Side-chain chemistry of a minibinder against ribosomal RNA small subunit methyltransferase D

An exposed strand offers backbone groups that need hydrogen-bond partners, while the surface around it mixes nonpolar patches with charged side chains that are costly to strip of water. This was the problem facing an 84-residue minibinder at its site on ribosomal RNA small subunit methyltransferase D from Chromatiales. All structures and binding effects described here were computed, and none is an experimental finding.

Target sequence: MPSTPKGRSPARGEQVRIIGGEWRSRRLRFPPARDLRPTPDRVRETLFNWLGQDLAGWRVLDLFAGSGVLGIEALSRGAAWVGFVERSARVARSLEENLARLDAPAERFTIWAMNARHWWSSPPQRFEGPIDLVFLDPPFRQPELLQEALDALAEAPWLAEDARVFVEGGAPESLRLPERFVVSRETRAGESRSLLLDRAG

Starting binder sequence: NILIIIVEILIAEVERRMREVMERKIRKNAERVRREARRGGGSARARRRSGLIEFSEEELRFFERASKLLKALMRLRSRLKALL

Backbone model:
């Protein structure tokens, strides 16, 4: 390894494995990039233990998809459909290539190569039902962007009444939860705070 | 009161226009896939590409400008409501 602390960035050809479901143990490839960090295995294991092994019928939105590992894991566990939003066209194409290698049916996903702010301000009118689960993993721990996303979700008419929202690793202590959300699960690793939110009332 | 109502109308119009652009793009992508299927017999690659929606530079600039305007209007709405 070079003299700098290299454990934070994946080597060329870095692969992330799918933990459970139909594609368990299959590996995803993602391009090397400074701002592209896949969700760690431990965090994914914890999240999907909280959600359960079978997401059949669920409609999922991965608002800051990156490598797409969270959304792909959900597909592997039976999610009916996953929407991926990824601002980088290059990363979005890599995500599509991974889904193609998994032989994922095209009707089970959509990838929008656009900024998440733009997406939630202009969501598709009819995407075959409300969203049951949202992943919020904005890059570089951007608390303002995270807060904006939560505020938008609280008012979103397309979010199911029993929807859940996962905030990965960037939830600051000062995060203001809209009244419509409550914390149902929490885990911490150092300064990293991840939350699973449920709709209140 | 009337200023808040005006701001709400402007917000709704910006959101409506953004949604119209999104929906038009989704429809054009679906038509592209159908056209390619008629010409090429529905290749697996064409079907996979129907799941990826890419935007032109002009469309991305529109979303960027509209999003900035929307943010400014929402801030204005908050300040007006705080004055009660």
């Amino acid at each position: 390894m070079p003299s700098t602390p290299k454990g934070r960035s994946p080597a060329r050809g870095e692969q992330v494995r799918i933990i459970g479901g139909e594609w368990r143990s299959r590996r995803l490839r993602f391009p090397p990039a400074r701002d592209l960090r896949p969700t760690p295995d431990r965090v994914r294991e914890t999240l999907f233990n909280w959600l359960g092994q079978d997401l059949a019928g669920w409609r999922v939105l991965d608002l800051f998809a990156g490598s797409g590992v969270l959304g792909i894991e959900a597909l592997s566990r039976g999610a009916a459909w996953v929407g991926f939003v990824e601002r980088s066209a290059r990363v979005a194409r890599s995500l599509e290539e991974n889904l193609a290698r998994l032989d994922a049916p095209a009707e089970r996903f959509t990838i929008w190569a656009m900024n998440a702010r733009h997406w939630w301000s202009s969501p598709p009118q009819r995407f075959e039902g409300p969203i049951d689960l949202v992943f919020l993993d904005p890059p570089f721990r951007q608390p303002e962007l995270l807060q904006e996303a939560l505020d938008a979700l609280a008012e979103a008419p397309w979010l199911a009444e029993d929807a859940r929202v996962f905030v990965e690793g960037g939830a600051p202590e000062s995060l203001r939860l809209p009244e419509r959300f409550v914390v149902s699960r929490e885990t911490r690793a150092g300064e990293s705070r991840s939350l699973l939110l449920d709709r209140a009332g | 009161n009337i200023l808040i109502i005006i701001v709400e109308i402007l917000i709704a119009e910006v959101e409506r226009r953004m949604r119209e652009v999104m929906e038009r793009k989704i429809r054009k992508n679906a038509e592209r896939v159908r056209r390619e299927a008629r010409r090429g017999g529905g290749s697996a690659r064409a079907r996979r590409r129907s799941g990826l929606i890419e935007f032109s530079e002009e469309e991305l600039r529109f979303f960027e400008r509209a999003s900035k305007l929307l943010k400014a209007l929402m801030r204005l709405r908050s300040r007006l409501k705080a004055l009660l």

Binder residues 51 to 55 ran from the end of helix 2 into a loop alongside the target strand containing Ile111, with helices 1 and 3 touching the neighboring surface. Each mutant was built on the template, meaning the best binder up to that point, and all mutations were in the binder.

Ile26Lys/Glu54Ser/Phe63Glu altered three regions. Ile26 in helix 1 had rested on target Pro124, Glu54 in the loop had formed a salt bridge with target Arg93, and Phe63 in helix 3 had covered target Met114 and His118. The predicted effect was strongly negative, and no reliable bound structure emerged. Charging two nonpolar contacts while removing a salt bridge was probably costly, though the effects could not be separated.

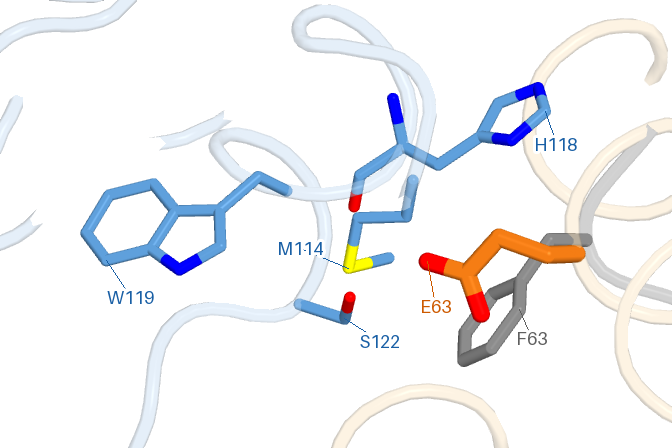
Phe63Glu overlaid on the template pose near target Met114, His118, Trp119 and Ser122, with the old side chain gray, the new one orange and target residues blue. Only one of the repeated predictions is pictured each time, with dashes for its possible hydrogen bonds; the description keeps to bonds found in a majority of the models.

In Ser50Tyr/Leu52Ile/Ile53Pro, Ser50 of helix 2 had only grazed target Ala106, whereas Leu52 had nestled among target Ala92, Arg93, Glu96 and Ile111. Ile53 had touched target Thr110 and Trp112 and shared backbone hydrogen bonds with target Ile111 and Ala113. The mutant greatly underperformed in silico and could not be placed with confidence. Proline has no amide hydrogen and may have disrupted the strand pairing, while branching at position 52 may have added to the damage.

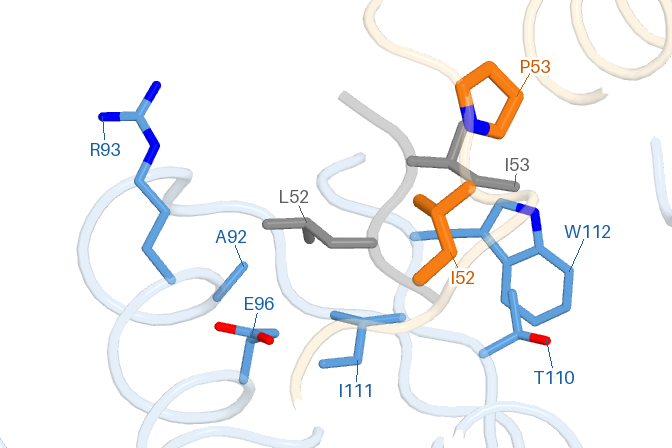
Leu52Ile/Ile53Pro overlaid on the template pose beside target Ala92, Arg93, Glu96, Ile111 and Trp112.

Gly51Lys added a side chain at the end of helix 2, where glycine had made only a backbone hydrogen bond with target Ile111. It was predicted to strengthen binding and entered the template. Lysine kept that bond and lay against target Ala106, Phe109 and Thr110, suggesting that its long methylene chain covered unused surface. Binder Arg47 and Arg48 also gained salt bridges with target Glu107 and Asp103, respectively, although binder Phe55 left target Trp112.

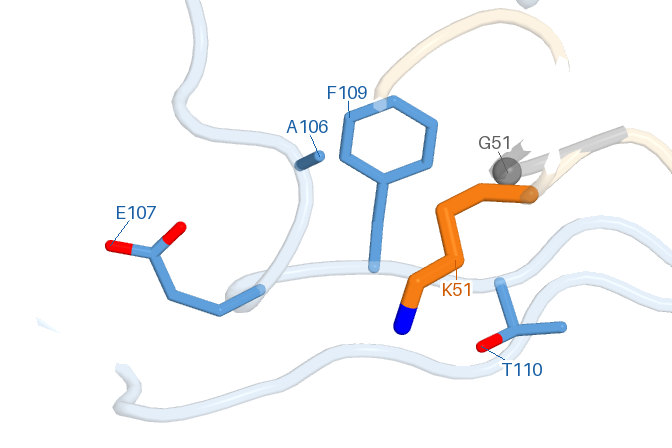
Gly51Lys with target Ala106, Glu107, Phe109 and Thr110.

Met22Pro/Lys25Arg/Phe63Leu followed. In helix 1, Met22 had contacted target Trp112, Met114 and Pro124, and Lys25 had no lasting partner; Phe63 had lain on target Met114 and His118. The predicted effect was positive, and all three mutations were carried forward. Pro22 retained only target Pro124, Leu63 retained only target His118, and Arg25 stayed free. These reduced contacts did not explain the gain, especially as proline usually strains a helix. The binder may have settled differently, since its Glu15 gained a hydrogen bond to target Ser122, as did its Lys51 to the backbone of target Ala106 and Phe109.

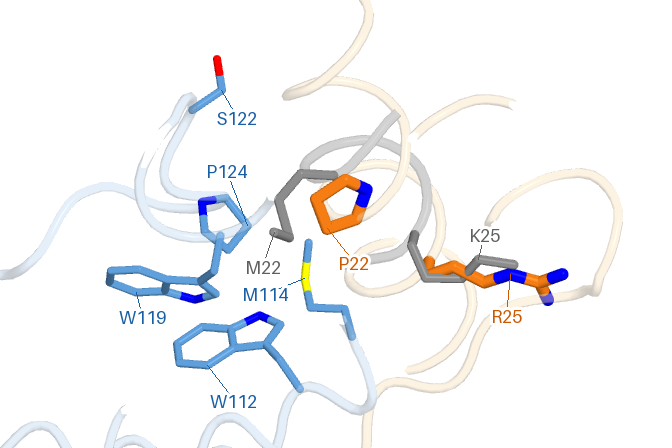
Met22Pro/Lys25Arg with target Trp112, Met114, Trp119, Ser122 and Pro124.

Ala30Glu placed an acid at a helix 1 position with no persistent target contact. Predicted binding was essentially unchanged, and the template stood. Glu30 formed a salt bridge with target Arg126, but the attraction perhaps only repaid the cost of desolvating and ordering the pair.

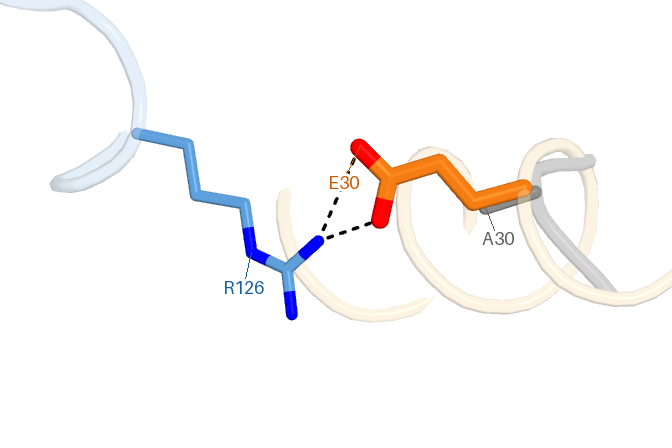
Ala30Glu with target Arg126.

Arg48Ser/Leu52Arg/Glu64Thr replaced a helix 2 arginine that had lain across target Ala100, Ala106 and Phe109, paired with Asp103 and bonded to the Ala104 backbone. Leu52 had occupied its niche by target Ile111, and Glu64 in helix 3 had hydrogen-bonded to target His118. The combination was predicted to weaken binding severely, leaving no dependable pose. Serine probably lacked the reach needed at position 48, and Arg52 may have been repelled by target Arg93.

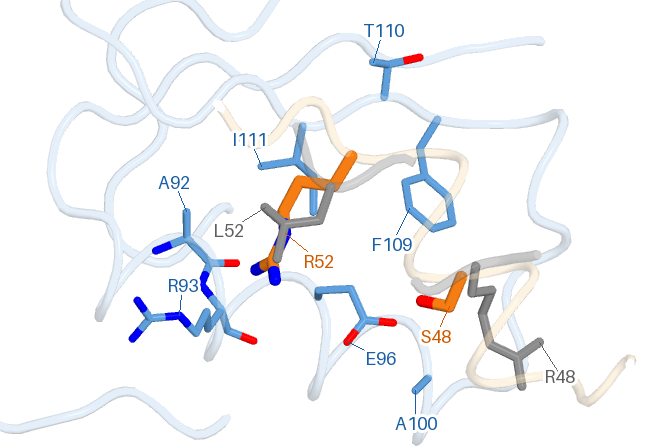
Arg48Ser/Leu52Arg overlaid on the template pose near target Arg93, Glu96, Ala100, Phe109 and Ile111.

Before Glu23Asp/Leu52His/Glu54Gln, Glu23 in helix 1 had brushed target Pro124, Leu52 had sat between the target's helix and strand, and Glu54 had paired with target Arg93. This mutant underperformed by a wide margin in silico, and its placement was uncertain. A polar ring in the leucine's niche and the loss of the adjacent salt bridge were plausible causes.

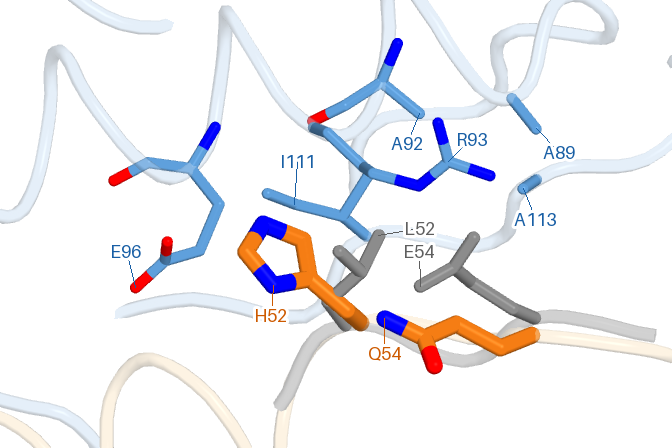
Leu52His/Glu54Gln overlaid on the template pose near target Ala92, Arg93, Glu96 and Ile111.

Glu15Gln/Arg27Glu/Ser67Val changed two helix 1 residues, Glu15 with its backbone hydrogen bond to target Ser122 and the unengaged Arg27, along with Ser67 in helix 3, which had skimmed target His118. The predicted effect was neutral, so none was kept. Gln15 preserved the bond and Val67 packed against target His118, but binder Met18 and Glu64 lost their packing there, possibly cancelling any benefit.

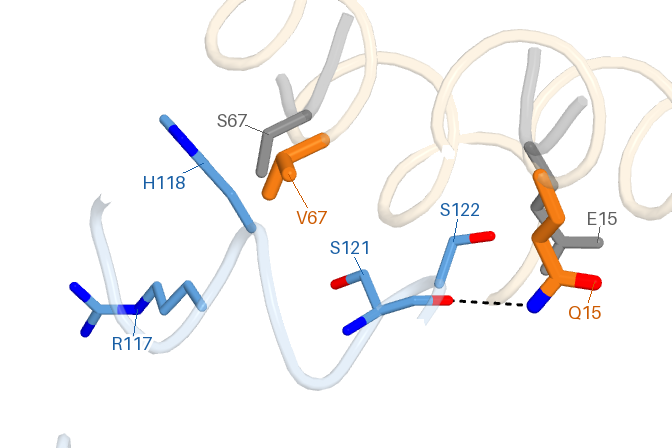
Glu15Gln/Ser67Val with target Arg117, His118, Ser121 and Ser122.

Ser67Val alone replaced the same light touch on target His118. It performed about as well as the template in silico and was not adopted. The same exchange of contacts recurred, suggesting that valine merely redistributed packing around the histidine.

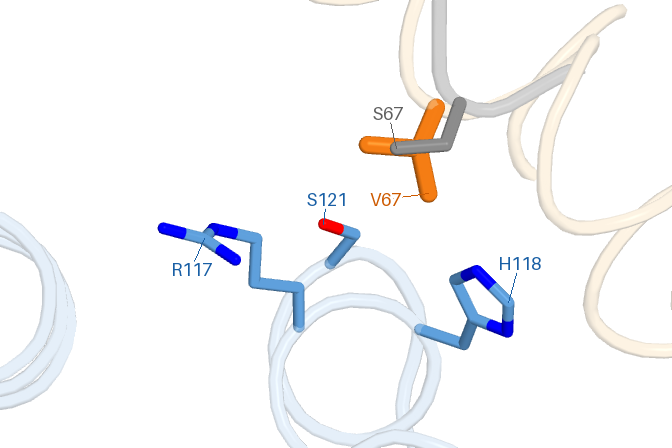
Ser67Val with target Arg117, His118 and Ser121.

Lys51Ser shortened the side chain that had stretched over target Ala106, Phe109 and Thr110. It was predicted to weaken binding, and lysine stayed. Serine maintained the hydrogen bonds to the target backbone but packed only against Phe109, and binder Arg48 lost its bond to target Ala104. Together with the glycine comparison, this suggested that the surface covered by lysine mattered beyond hydrogen bonding.

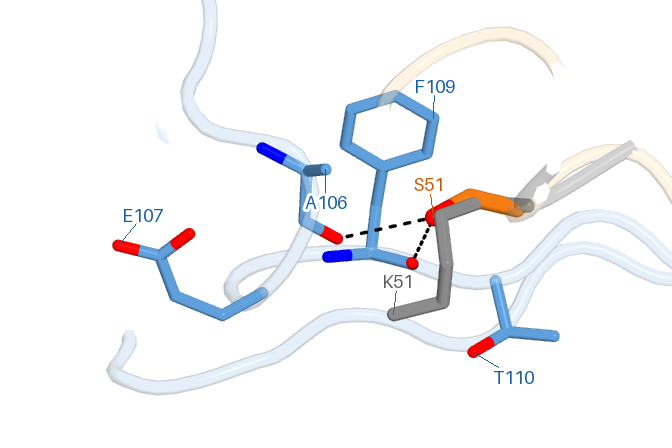
Lys51Ser with target Ala106, Glu107, Phe109 and Thr110.

Arg49Lys/Leu52Asn/Leu70Val involved two marginal contacts, Arg49 of helix 2 with target Glu96 and Leu70 of helix 3 with target Ser121, plus the leucine seated against target Ala92 and Ile111. A large negative effect was predicted, with no convincing complex. The short, polar Asn52 was the likeliest cause, although it was not tested alone.

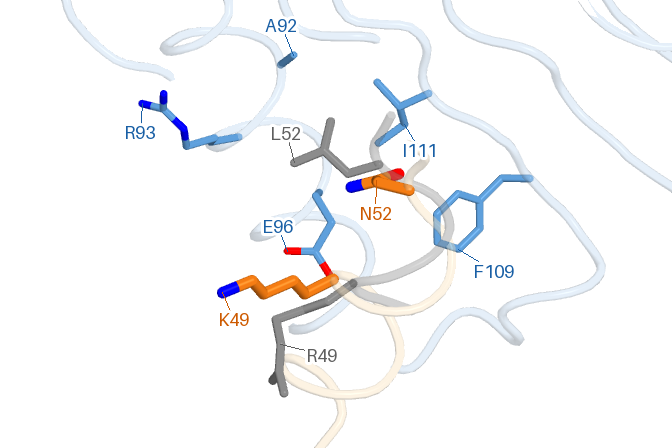
Arg49Lys/Leu52Asn overlaid on the template pose near target Ala92, Arg93, Glu96, Phe109 and Ile111.

Met18Ile/Ile26Met/Arg27Glu lay entirely in helix 1. In the template, Met18 had contacted target His118, Ile26 had just reached target Trp112, and Arg27 had no regular partner. The mutant outperformed the template in silico and replaced it. Ile18 rested on target Ser122, Met26 spanned target Trp112 and Pro124, and Glu27 lightly touched target Arg126. Flexible methionine may have fitted the two rings better, but its contribution was not isolated.

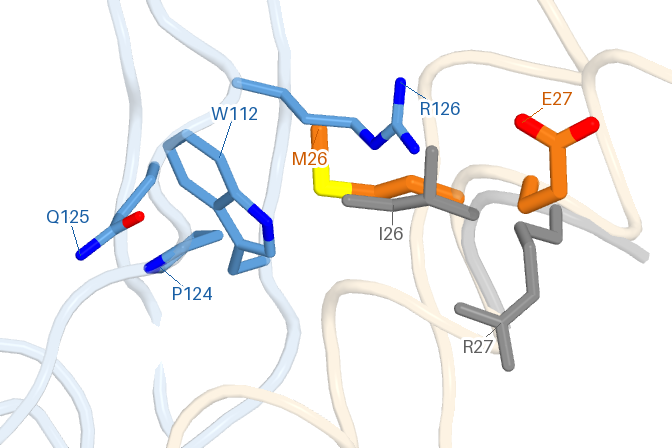
Ile26Met/Arg27Glu with target Trp112, Pro124, Gln125 and Arg126.

In Glu23Asn/Arg48Trp/Leu63Ala, Glu23 had by then packed against target Pro124 and bonded to the Gln125 backbone, Arg48 had held target Asp103 and its surroundings, and Leu63 had touched target His118. Binding was predicted to weaken sharply, and no trustworthy pose was found. Tryptophan could not reproduce the salt bridge, and the two shorter side chains probably gave up contact as well.

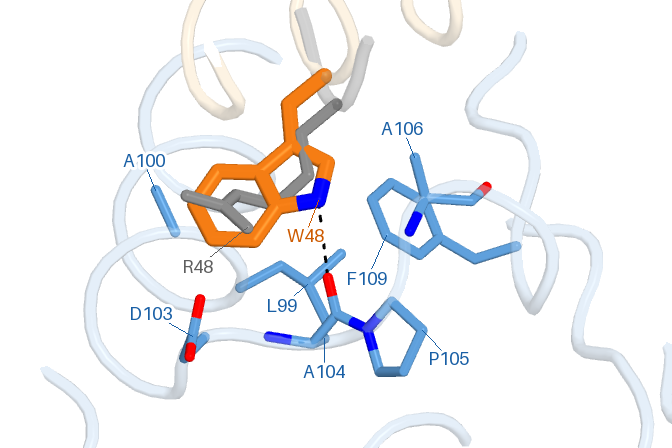
Arg48Trp with target Ala100, Asp103, Ala104, Ala106 and Phe109.

Ile5Glu/Gly42Ala/Ala44Asp affected helix 1, the following loop and helix 2, all at positions without sustained target contact. The prediction hardly moved, and the template was retained. Asp44 came near the like charge of target Asp103, apparently at little net cost.

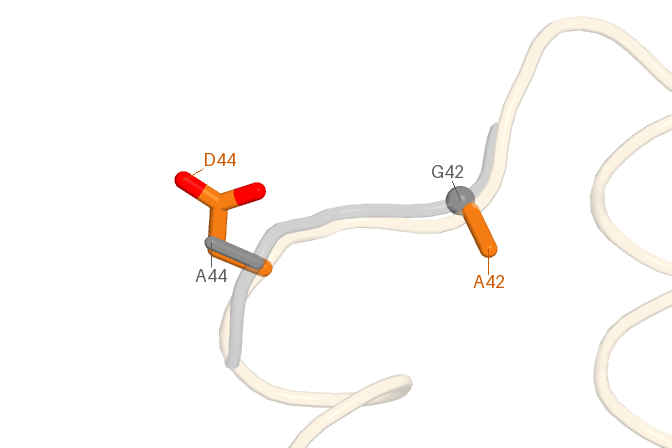
Gly42Ala/Ala44Asp, with no target residue close enough to be drawn.

Glu15Lys/Glu27Ala/Gly41Arg made the binder more positive. Glu15 had contacted target Ser122, Glu27 had grazed target Arg126, and Gly41 in the loop had been free. No appreciable change in binding was predicted, and the mutations were dropped. Lys15 kept both the packing and the backbone hydrogen bond, which seemed indifferent to charge, while Ala27 and Arg41 found no stable partners.

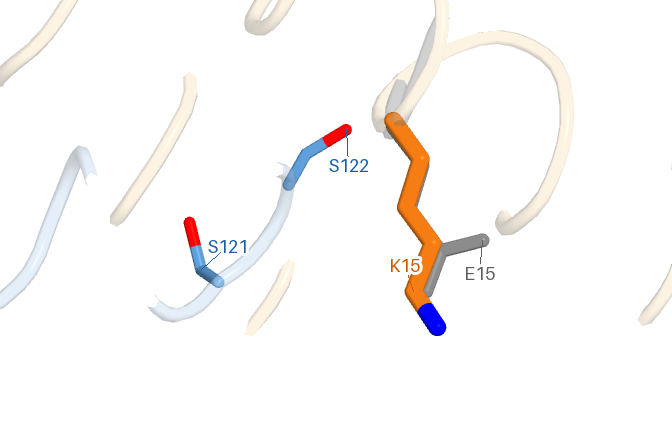
Glu15Lys with target Ser121 and Ser122.

Ile53Val trimmed a carbon from the loop residue lying on target Ile111 and Trp112. The predicted effect was negative. Valine preserved the backbone hydrogen bonds and the contact with target Trp112 but lost the packing against Ile111, which probably required isoleucine's extra reach.

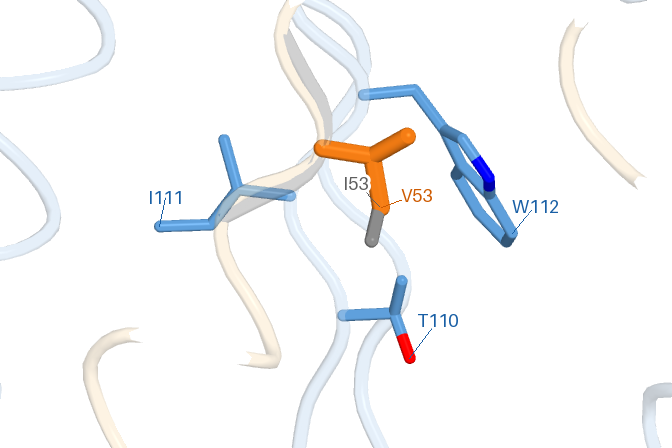
Ile53Val with target Thr110, Ile111 and Trp112.

The best design overall carried Met18Ile/Met22Pro/Lys25Arg/Ile26Met/Arg27Glu/Gly51Lys/Phe63Leu. It far outperformed the starting binder in silico, and its interface was predicted with confidence.

Final binder sequence: NILIIIVEILIAEVERRIREVPERRMEKNAERVRREARRGGGSARARRRSKLIEFSEEELRFLERASKLLKALMRLRSRLKALL

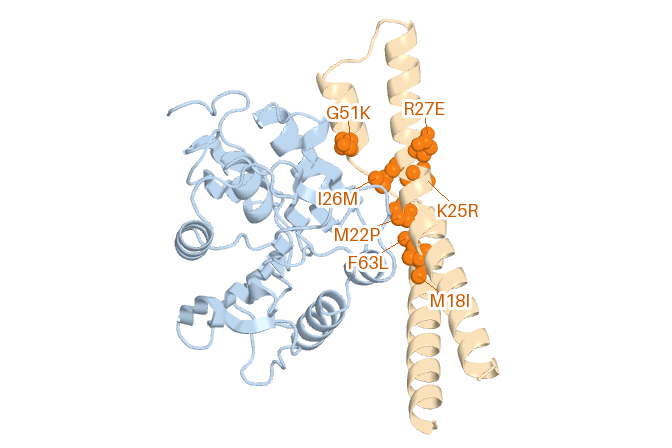
The final complex, with the target pale blue, the binder pale orange and side chains that differ from the start as orange spheres.

The predictions favored a binder that paired its backbone with target Ile111 and Ala113 and covered the adjacent surface with sufficiently long side chains. Single mutations gave the clearest evidence, favoring lysine over glycine or serine at binder position 51 and isoleucine over valine at 53. Combined mutations suggested keeping binder Leu52 in its niche, Arg48 against target Asp103 and Glu54 against target Arg93. They also supported nonpolar cover for the target's rings, with binder Met26 on Trp112 and Pro124 and binder Leu63 on His118.

The predictions disfavored every mutant that replaced binder Leu52 or Arg48, put proline at 53, or put glutamate or alanine at 63, although each of these came with other mutations. Peripheral charge changes, even one that added a salt bridge, generally brought no predicted gain.